# Designing a minibinder against a SnoaL-like protein

The target is a SnoaL-like domain-containing protein from Eubacteriales.

Target sequence: MLANITENKKITEMTVDEIMAERALYEEVIRNCTYKEPQEIADLFEAYTMLIWKHKQVGRVYDFYFDGLKEERDGGANLEGSDHVVWDTLRTLAQFPDLNVEFVDIHCVRDGDNYRFGQVVYNTACGKGGVGPNGPGKDLSFEPYEDLEMCECWIQFIDGKWRVGKEASIRSNDAYRRLLE

Starting binder: KKKKIVKQLVFLMRKARVLISDDGNEDFKFPFLSISKKAFGDDITLEEAIEKARSMSDEELEKRLDKIVK

The predicted pose of the binder on its target:
Amino acid sequence: MLANITENKKITEMTVDEIMAERALYEEVIRNCTYKEPQEIADLFEAYTMLIWKHKQVGRVYDFYFDGLKEERDGGANLEGSDHVVWDTLRTLAQFPDLNVEFVDIHCVRDGDNYRFGQVVYNTACGKGGVGPNGPGKDLSFEPYEDLEMCECWIQFIDGKWRVGKEASIRSNDAYRRLLE
Amino acid sequence: KKKKIVKQLVFLMRKARVLISDDGNEDFKFPFLSISKKAFGDDITLEEAIEKARSMSDEELEKRLDKIVK
């Protein structure tokens, strides 16, 4: 919804005025969310995703995700807590400063008193050189990076606040996993 | 660009189908079914969506998923 209203440019190709305007748009969405309708939740999730991953505001993970988050990756890896999300995000953004996020699909429905959110996200970046886990230059790709991610989130009222309590994702490209290794 | 996304979406749908049907993983049913409804109609059941993702060719799935990608 919101990403369809604005032209989606890489943050490295935006002017300061464009960056500030886009941040203000998403910050308004977060500030005004009433949590009463599934569409508001979809807009909220889009806003957080753009602010965290495109705009580099990684600390917002702690604002939106429950500290006891349960995370499943690629159908097998089960992780707990939100700290690993922050760490992985910092590492990803250091490797891909031009990371861009596009929403292919966004859907949210009521799930009892809570919400269930689903998305398919297309991630792109230029694979710039950096220091990978196997040393300088060994894990580098000079090819454009692309990845499609299917994700499901359980949005729950926890300790007086609406949080992501559970998240599950699968990706089309193993390069993201290799990057983090 | 659009073709690359559609091909990756076919891959993801087949990956999700395997996790759901073979491993019993309920954590991916919602986004899998959401995409399936957009591709095949709102009345499709989960079981029907699983069968389509299993039995249709890459080309047939690409044709159905193409309209989902901008």

All structures and outcomes here are computational predictions, untested in the lab.

## 1. p.Ile35Val

With p.Ile35Val, in the binder's second helix, predicted affinity is essentially unchanged. Isoleucine rests against the target's Asp105 and Val120, while the shorter valine reaches only Asp105. The Val120 contact seems dispensable here, and the starting design remains the baseline.

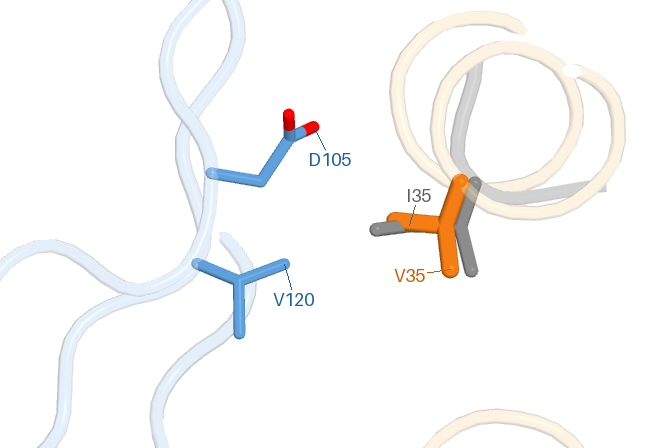
p.Ile35Val beside the target's Asp105 and Val120, with the old side chain gray, the new one orange and target residues blue. Dashes in these pictures mark polar contacts in a single prediction; some don't hold up in repeat predictions, and the text doesn't count them.

## 2. p.Ala16Lys/p.Phe32Met

The p.Ala16Lys/p.Phe32Met design is predicted to bind more weakly. In the first helix, Ala16 grazes the target's Met150 and Ile170, whereas lysine finds no lasting partner. In the second, Met32 settles against Met150, which phenylalanine only brushed. But the binder shifts, losing contacts that include Lys15 with the target's Ile170. Either substitution could be responsible, and neither is kept.

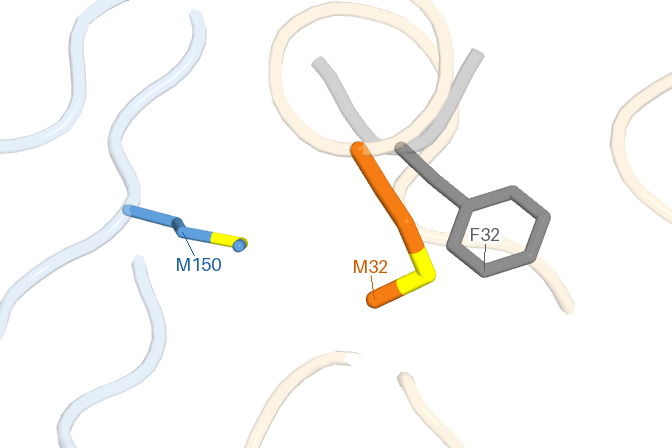
p.Phe32Met with the target's Met150.

## 3. p.Ser34Met

Predicted affinity is higher with p.Ser34Met, which becomes the baseline. This second-helix position gives up a hydrogen bond to the target's Asp105 but stays against His107. Methionine may cover the histidine ring better than a small serine does, and an exposed hydrogen bond is often worth little because water competes for it.

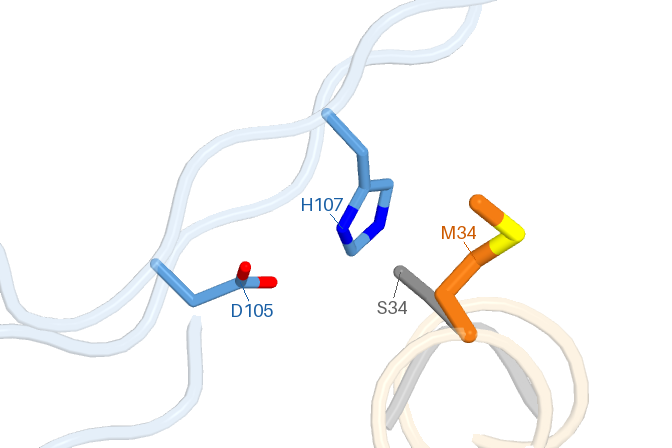
p.Ser34Met beside the target's Asp105 and His107.

## 4. p.Lys4Leu/p.Ile5Ala

Changing the start of the first helix with p.Lys4Leu/p.Ile5Ala lowers predicted affinity. Leucine cannot keep Lys4's salt bridge to the target's Glu146 and hardly reaches that residue. Ala5 still meets the target's Tyr122, though with less nonpolar surface than isoleucine. Both are plausible costs, and the pair is discarded.

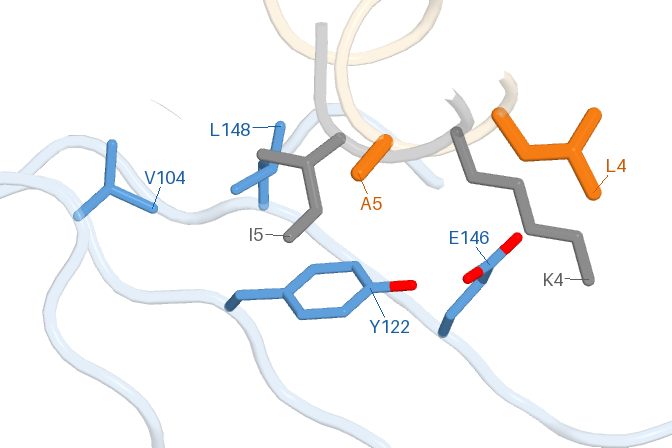
p.Lys4Leu/p.Ile5Ala near the target's Val104, Tyr122, Glu146 and Leu148.

## 5. p.Lys15Gln/p.Asn25Leu

The p.Lys15Gln/p.Asn25Leu design scores far below the baseline. From the first helix, Lys15 forms a salt bridge with the target's Asp74, lies against Ile170 and hydrogen-bonds to the backbone of Arg171. Neutral glutamine keeps none of this, only skimming Ala175 and Arg178. In the following binder loop, Leu25 loses asparagine's hydrogen bond to the target's Glu72. The lysine looks the greater loss, though it is not tested alone.

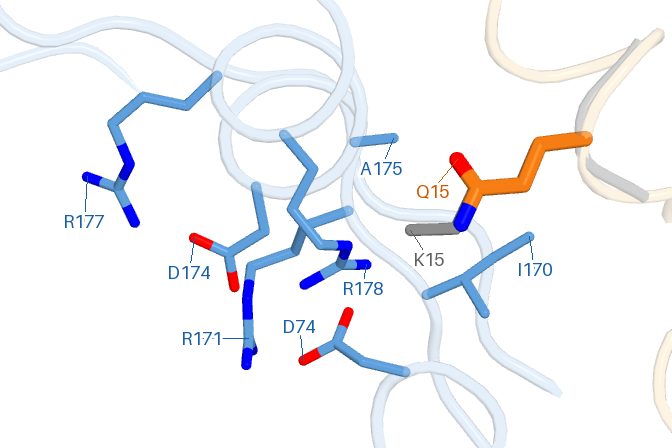
p.Lys15Gln with nearby target residues, including Asp74, Ile170 and Arg171.

## 6. p.Ala16Arg

On its own, p.Ala16Arg gives lower predicted affinity. Like lysine before it, arginine makes no stable contact with the target, and the binder's nearby Leu19 comes away from the target's Gly75. A long, charged side chain seems a poor match for the spot beside nonpolar Met150 and Ile170, so alanine stays.

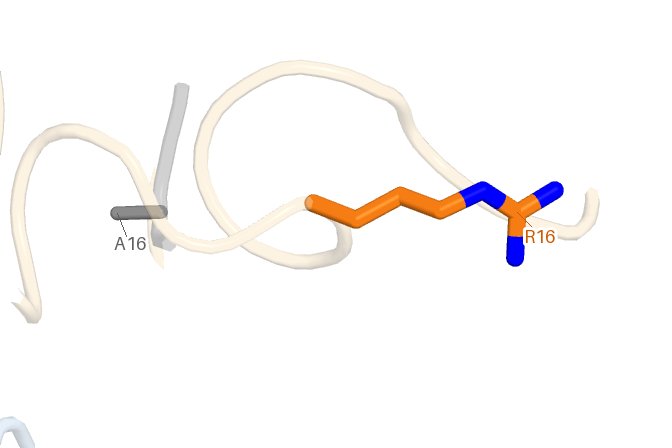
p.Ala16Arg, with the old binder laid onto the new pose and no target residue close enough to draw.

## 7. p.Asn25Glu

The loop substitution p.Asn25Glu scores level with the baseline and is not adopted. It replaces the hydrogen bond to the target's Glu72 with a close approach of like charges. That looks unfavorable, but a new backbone hydrogen bond from the binder's Phe28 to the target's Glu152 may compensate. This tolerance also suggests that Lys15 mattered more than Asn25 in design 5.

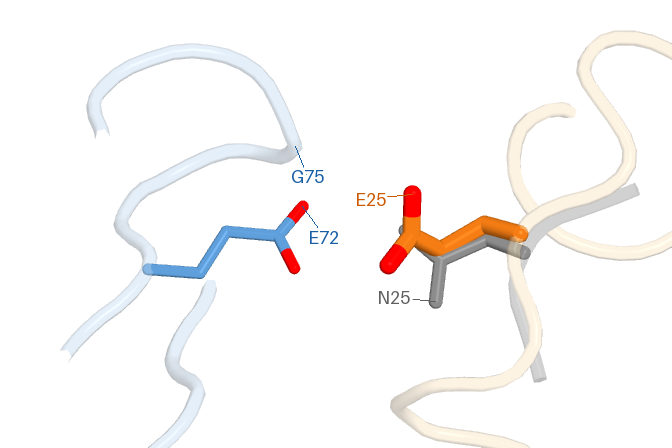
p.Asn25Glu near the target's Glu72 and Gly75.

## 8. p.Phe28Asn

Predicted affinity falls steeply with p.Phe28Asn. Phenylalanine, in the loop before the second helix, lies across the target's Ala168, Ser169 and Ile170. Asparagine abandons that strand segment, making only a backbone hydrogen bond with Lys166, and the binder moves. A nonpolar side chain here probably anchors the loop, so the substitution is dropped.

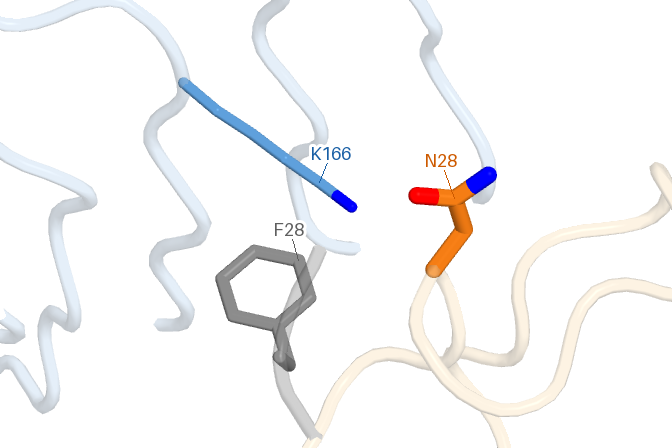
p.Phe28Asn and the target's Lys166, with the old binder laid onto the new pose.

## 9. p.Lys1Glu

Reversing the charge of the binder's first residue with p.Lys1Glu makes no real difference to predicted affinity. Lysine's salt bridge to the target's Glu102 and its contact with Tyr122 disappear, and glutamate sits near the like-charged Glu146. Chain ends are often mobile and wet, which may explain the indifference. The baseline keeps Lys1.

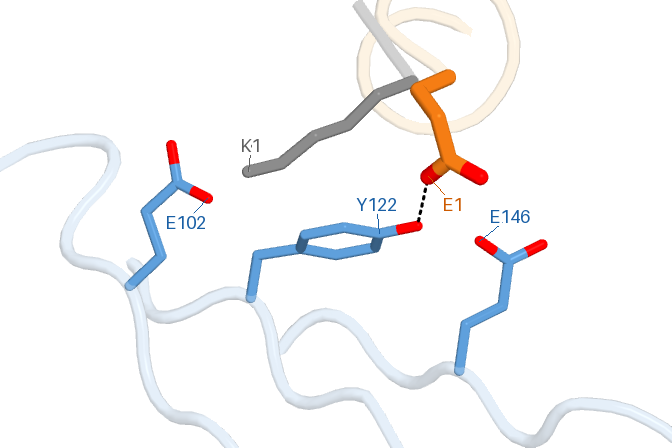
p.Lys1Glu near the target's Glu102, Tyr122 and Glu146.

## 10. p.Ile5Phe

With p.Ile5Phe, the binder is predicted to bind much more weakly. The ring touches more of the target, adding Val104 and Leu148 to Tyr122. However, the binder's Lys1 loses its partners, and its Gln8 no longer hydrogen-bonds to the backbone of the target's Leu148. The extra bulk may disturb how the first helix sits, so isoleucine is retained.

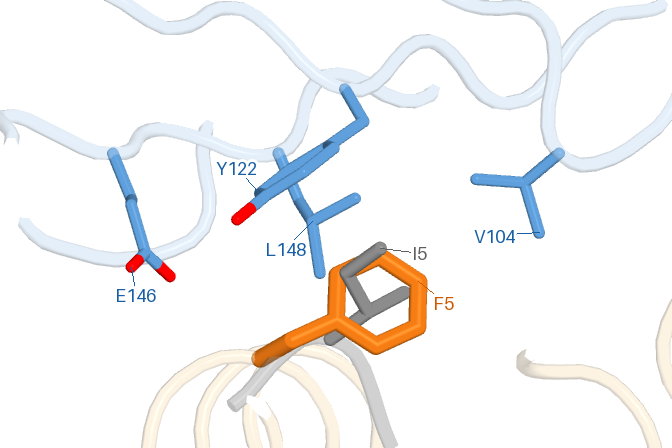
p.Ile5Phe among the target's Val104, Tyr122, Glu146 and Leu148.

## 11. p.Lys29Glu/p.Pro31Ile

The p.Lys29Glu/p.Pro31Ile design scores above the baseline and replaces it. Near the start of the second helix, Pro31 rests on the target's Met150 and Glu152. Isoleucine keeps Met150, reaches Gly118 and Gln119, and makes a backbone hydrogen bond with Glu152. Unlike proline, it has a backbone NH to donate.

Glu29 only grazes the target's Glu152, where lysine had no regular partner. Elsewhere, the binder's Leu9 gains the target's Val120 and its Ile68 gains Asp105. Ile31 offers the likelier explanation, but the substitutions are not tested separately.

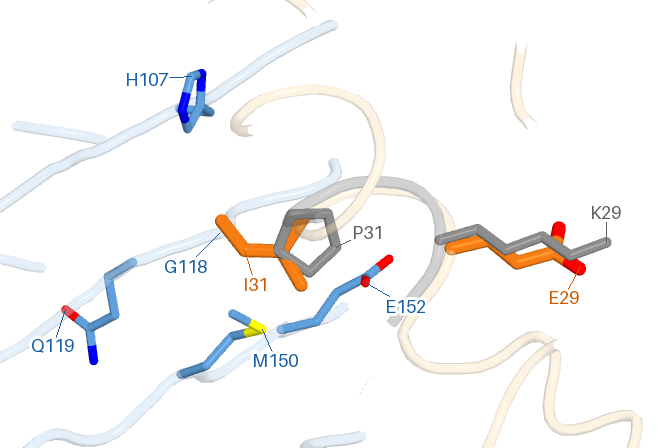
p.Lys29Glu/p.Pro31Ile with the target's His107, Gly118, Gln119, Met150 and Glu152.

## 12. p.Leu9Pro/p.Leu19Met

Predicted affinity is far lower for p.Leu9Pro/p.Leu19Met, and both leucines stay. Pro9 keeps leucine's contact with the target's Leu148 but loses Val120, while position 19 trades the target's Gly75 for Ile170. Proline in the middle of a helix interrupts its backbone hydrogen bonding, making it the main suspect, although Met19 may contribute.

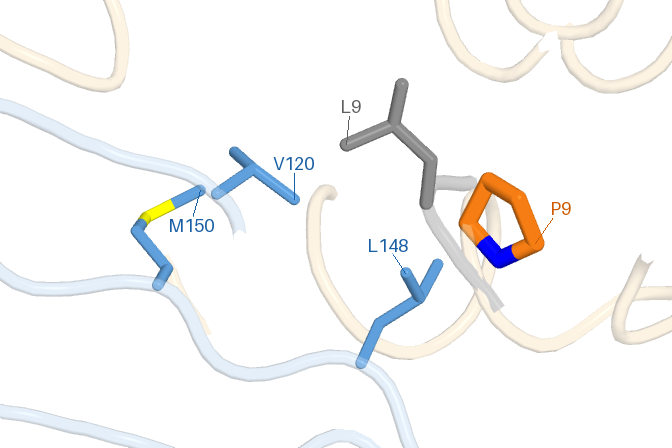
p.Leu9Pro beside the target's Val120, Leu148 and Met150.

## 13. p.Lys4Arg/p.Phe28Leu

The p.Lys4Arg/p.Phe28Leu design is predicted to bind more tightly and becomes the baseline. Arg4 preserves lysine's packing and salt bridge with the target's Glu146. Leu28 lets go of the target's Ser169 but still covers Ala168 and Ile170, so a ring is apparently unnecessary there. The binder's Ile35 also gains the target's Met150. These modest contact changes do not reveal which substitution helps.

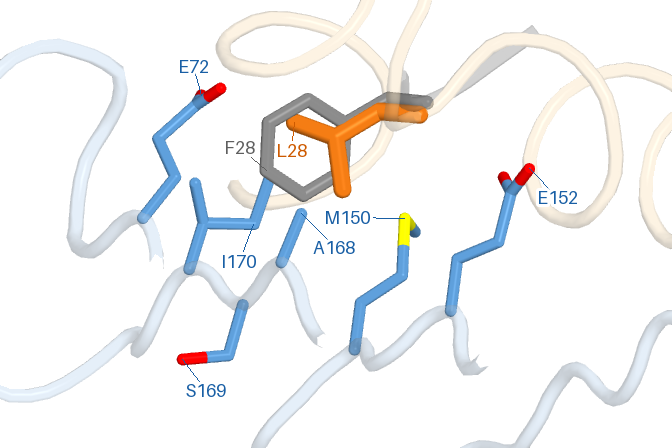
p.Phe28Leu with nearby target residues, including Ala168, Ser169 and Ile170.

## 14. p.Asn25Ser/p.Leu28Phe

Predicted affinity holds steady with p.Asn25Ser/p.Leu28Phe, so the baseline stands. Ser25 loses the hydrogen bond to the target's Glu72. The restored Phe28 adds the target's Met150 and Ser169 to Ala168 and Ile170, while the binder's Ile35 slips off Val120 and Met150. Either nonpolar residue seems workable at position 28, though opposing effects could be cancelling.

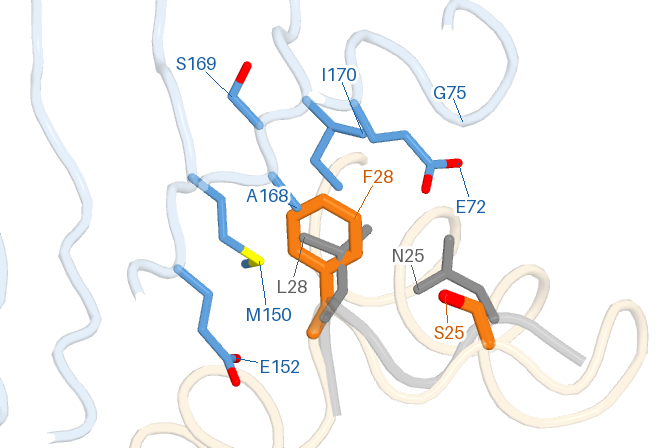
p.Asn25Ser/p.Leu28Phe near the target's Glu72, Met150, Ala168, Ser169 and Ile170.

## 15. p.Ile5Trp/p.Leu19Asn

The p.Ile5Trp/p.Leu19Asn design scores below the baseline and is set aside. Tryptophan meets the target's Val104, Tyr122 and Leu148, all of which Ile5 already reaches in this baseline. As with phenylalanine at position 5, the binder's Lys1 is dislodged. Polar Asn19 leaves the target's Gly75 and only brushes Ile170. Crowding at one end of the helix and lost packing at the other could both contribute.

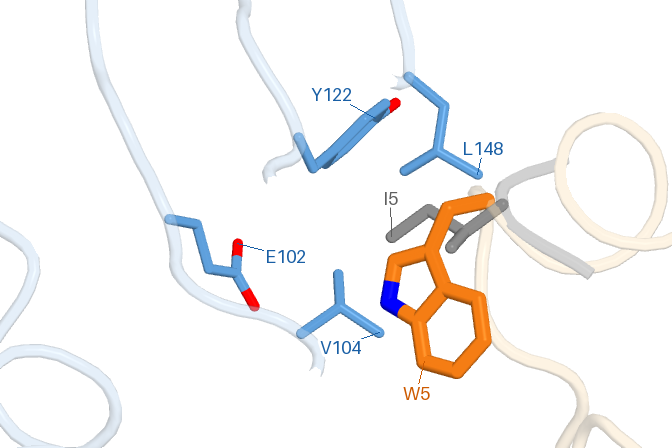
p.Ile5Trp with the target's Glu102, Val104, Tyr122 and Leu148.

## 16. p.Ala16Phe

Predicted affinity drops with p.Ala16Phe, and alanine is kept. Despite its size, the ring only skims the target's Ile170 and loses alanine's light touch on Met150. The contacts explain little, but since lysine and arginine also appear in lower-scoring designs, size may matter more than charge here.

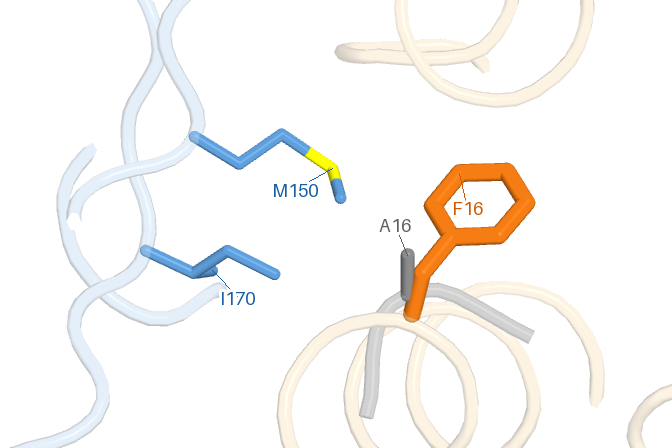
p.Ala16Phe beside the target's Met150 and Ile170.

## 17. p.Gln8Leu

The first-helix substitution p.Gln8Leu scores about the same as the baseline and is not carried forward. Glutamine hydrogen-bonds to the target's Glu146, Ser172 and the backbone of Leu148. Leucine forfeits these bonds but lies against Glu146 and Leu148. Nonpolar contact may make up the difference, perhaps helped by new contacts from the binder's Ile31.

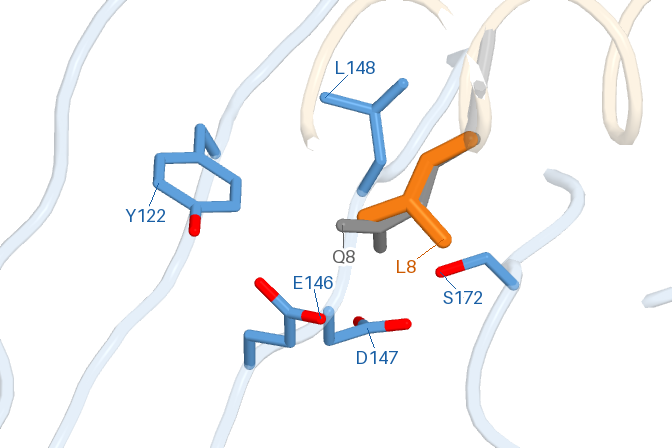
p.Gln8Leu near the target's Tyr122, Glu146, Asp147, Leu148 and Ser172.

## The final design

Design 13 is the best overall, with a confidently modelled interface and far higher predicted affinity than the start. It carries p.Lys4Arg/p.Phe28Leu/p.Lys29Glu/p.Pro31Ile/p.Ser34Met.

Final binder: KKKRIVKQLVFLMRKARVLISDDGNEDLEFIFLMISKKAFGDDITLEEAIEKARSMSDEELEKRLDKIVK

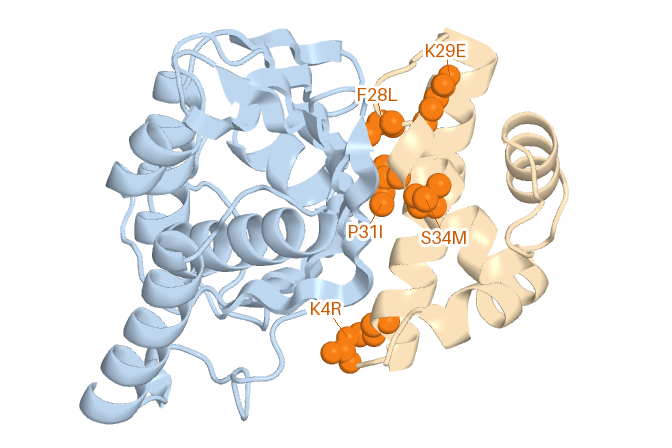
The final complex, with the target pale blue, the binder pale orange and side chains that differ from the start as orange spheres.

## What this target wants

The predictions favor nonpolar side chains of moderate size across the target's strands. On the binder's first helix, Ile5, Leu9 and Leu12 gather around the target's Leu148. In the loop, position 28 suits leucine or phenylalanine over the target's Ala168 and Ile170. On the second helix, Ile31 lies against the target's Gly118 and Met150, while Phe30 and Met34 cover His107. Leu12 and Phe30 are never varied, so their importance is inferred from contacts alone.

Positive charge appears useful at binder positions 4 and 15, facing the target's Glu146 and Asp74, although neither is tested in isolation. Positions 1, 8 and 25 can lose their polar contacts at little predicted cost, and position 35 accepts valine.

The predictions argue against aromatic bulk at position 5, large side chains at 16, a small polar residue at 28 and, probably, proline within the first helix. They favor side chains that fit without displacing their neighbors, even over larger ones that touch more of the target.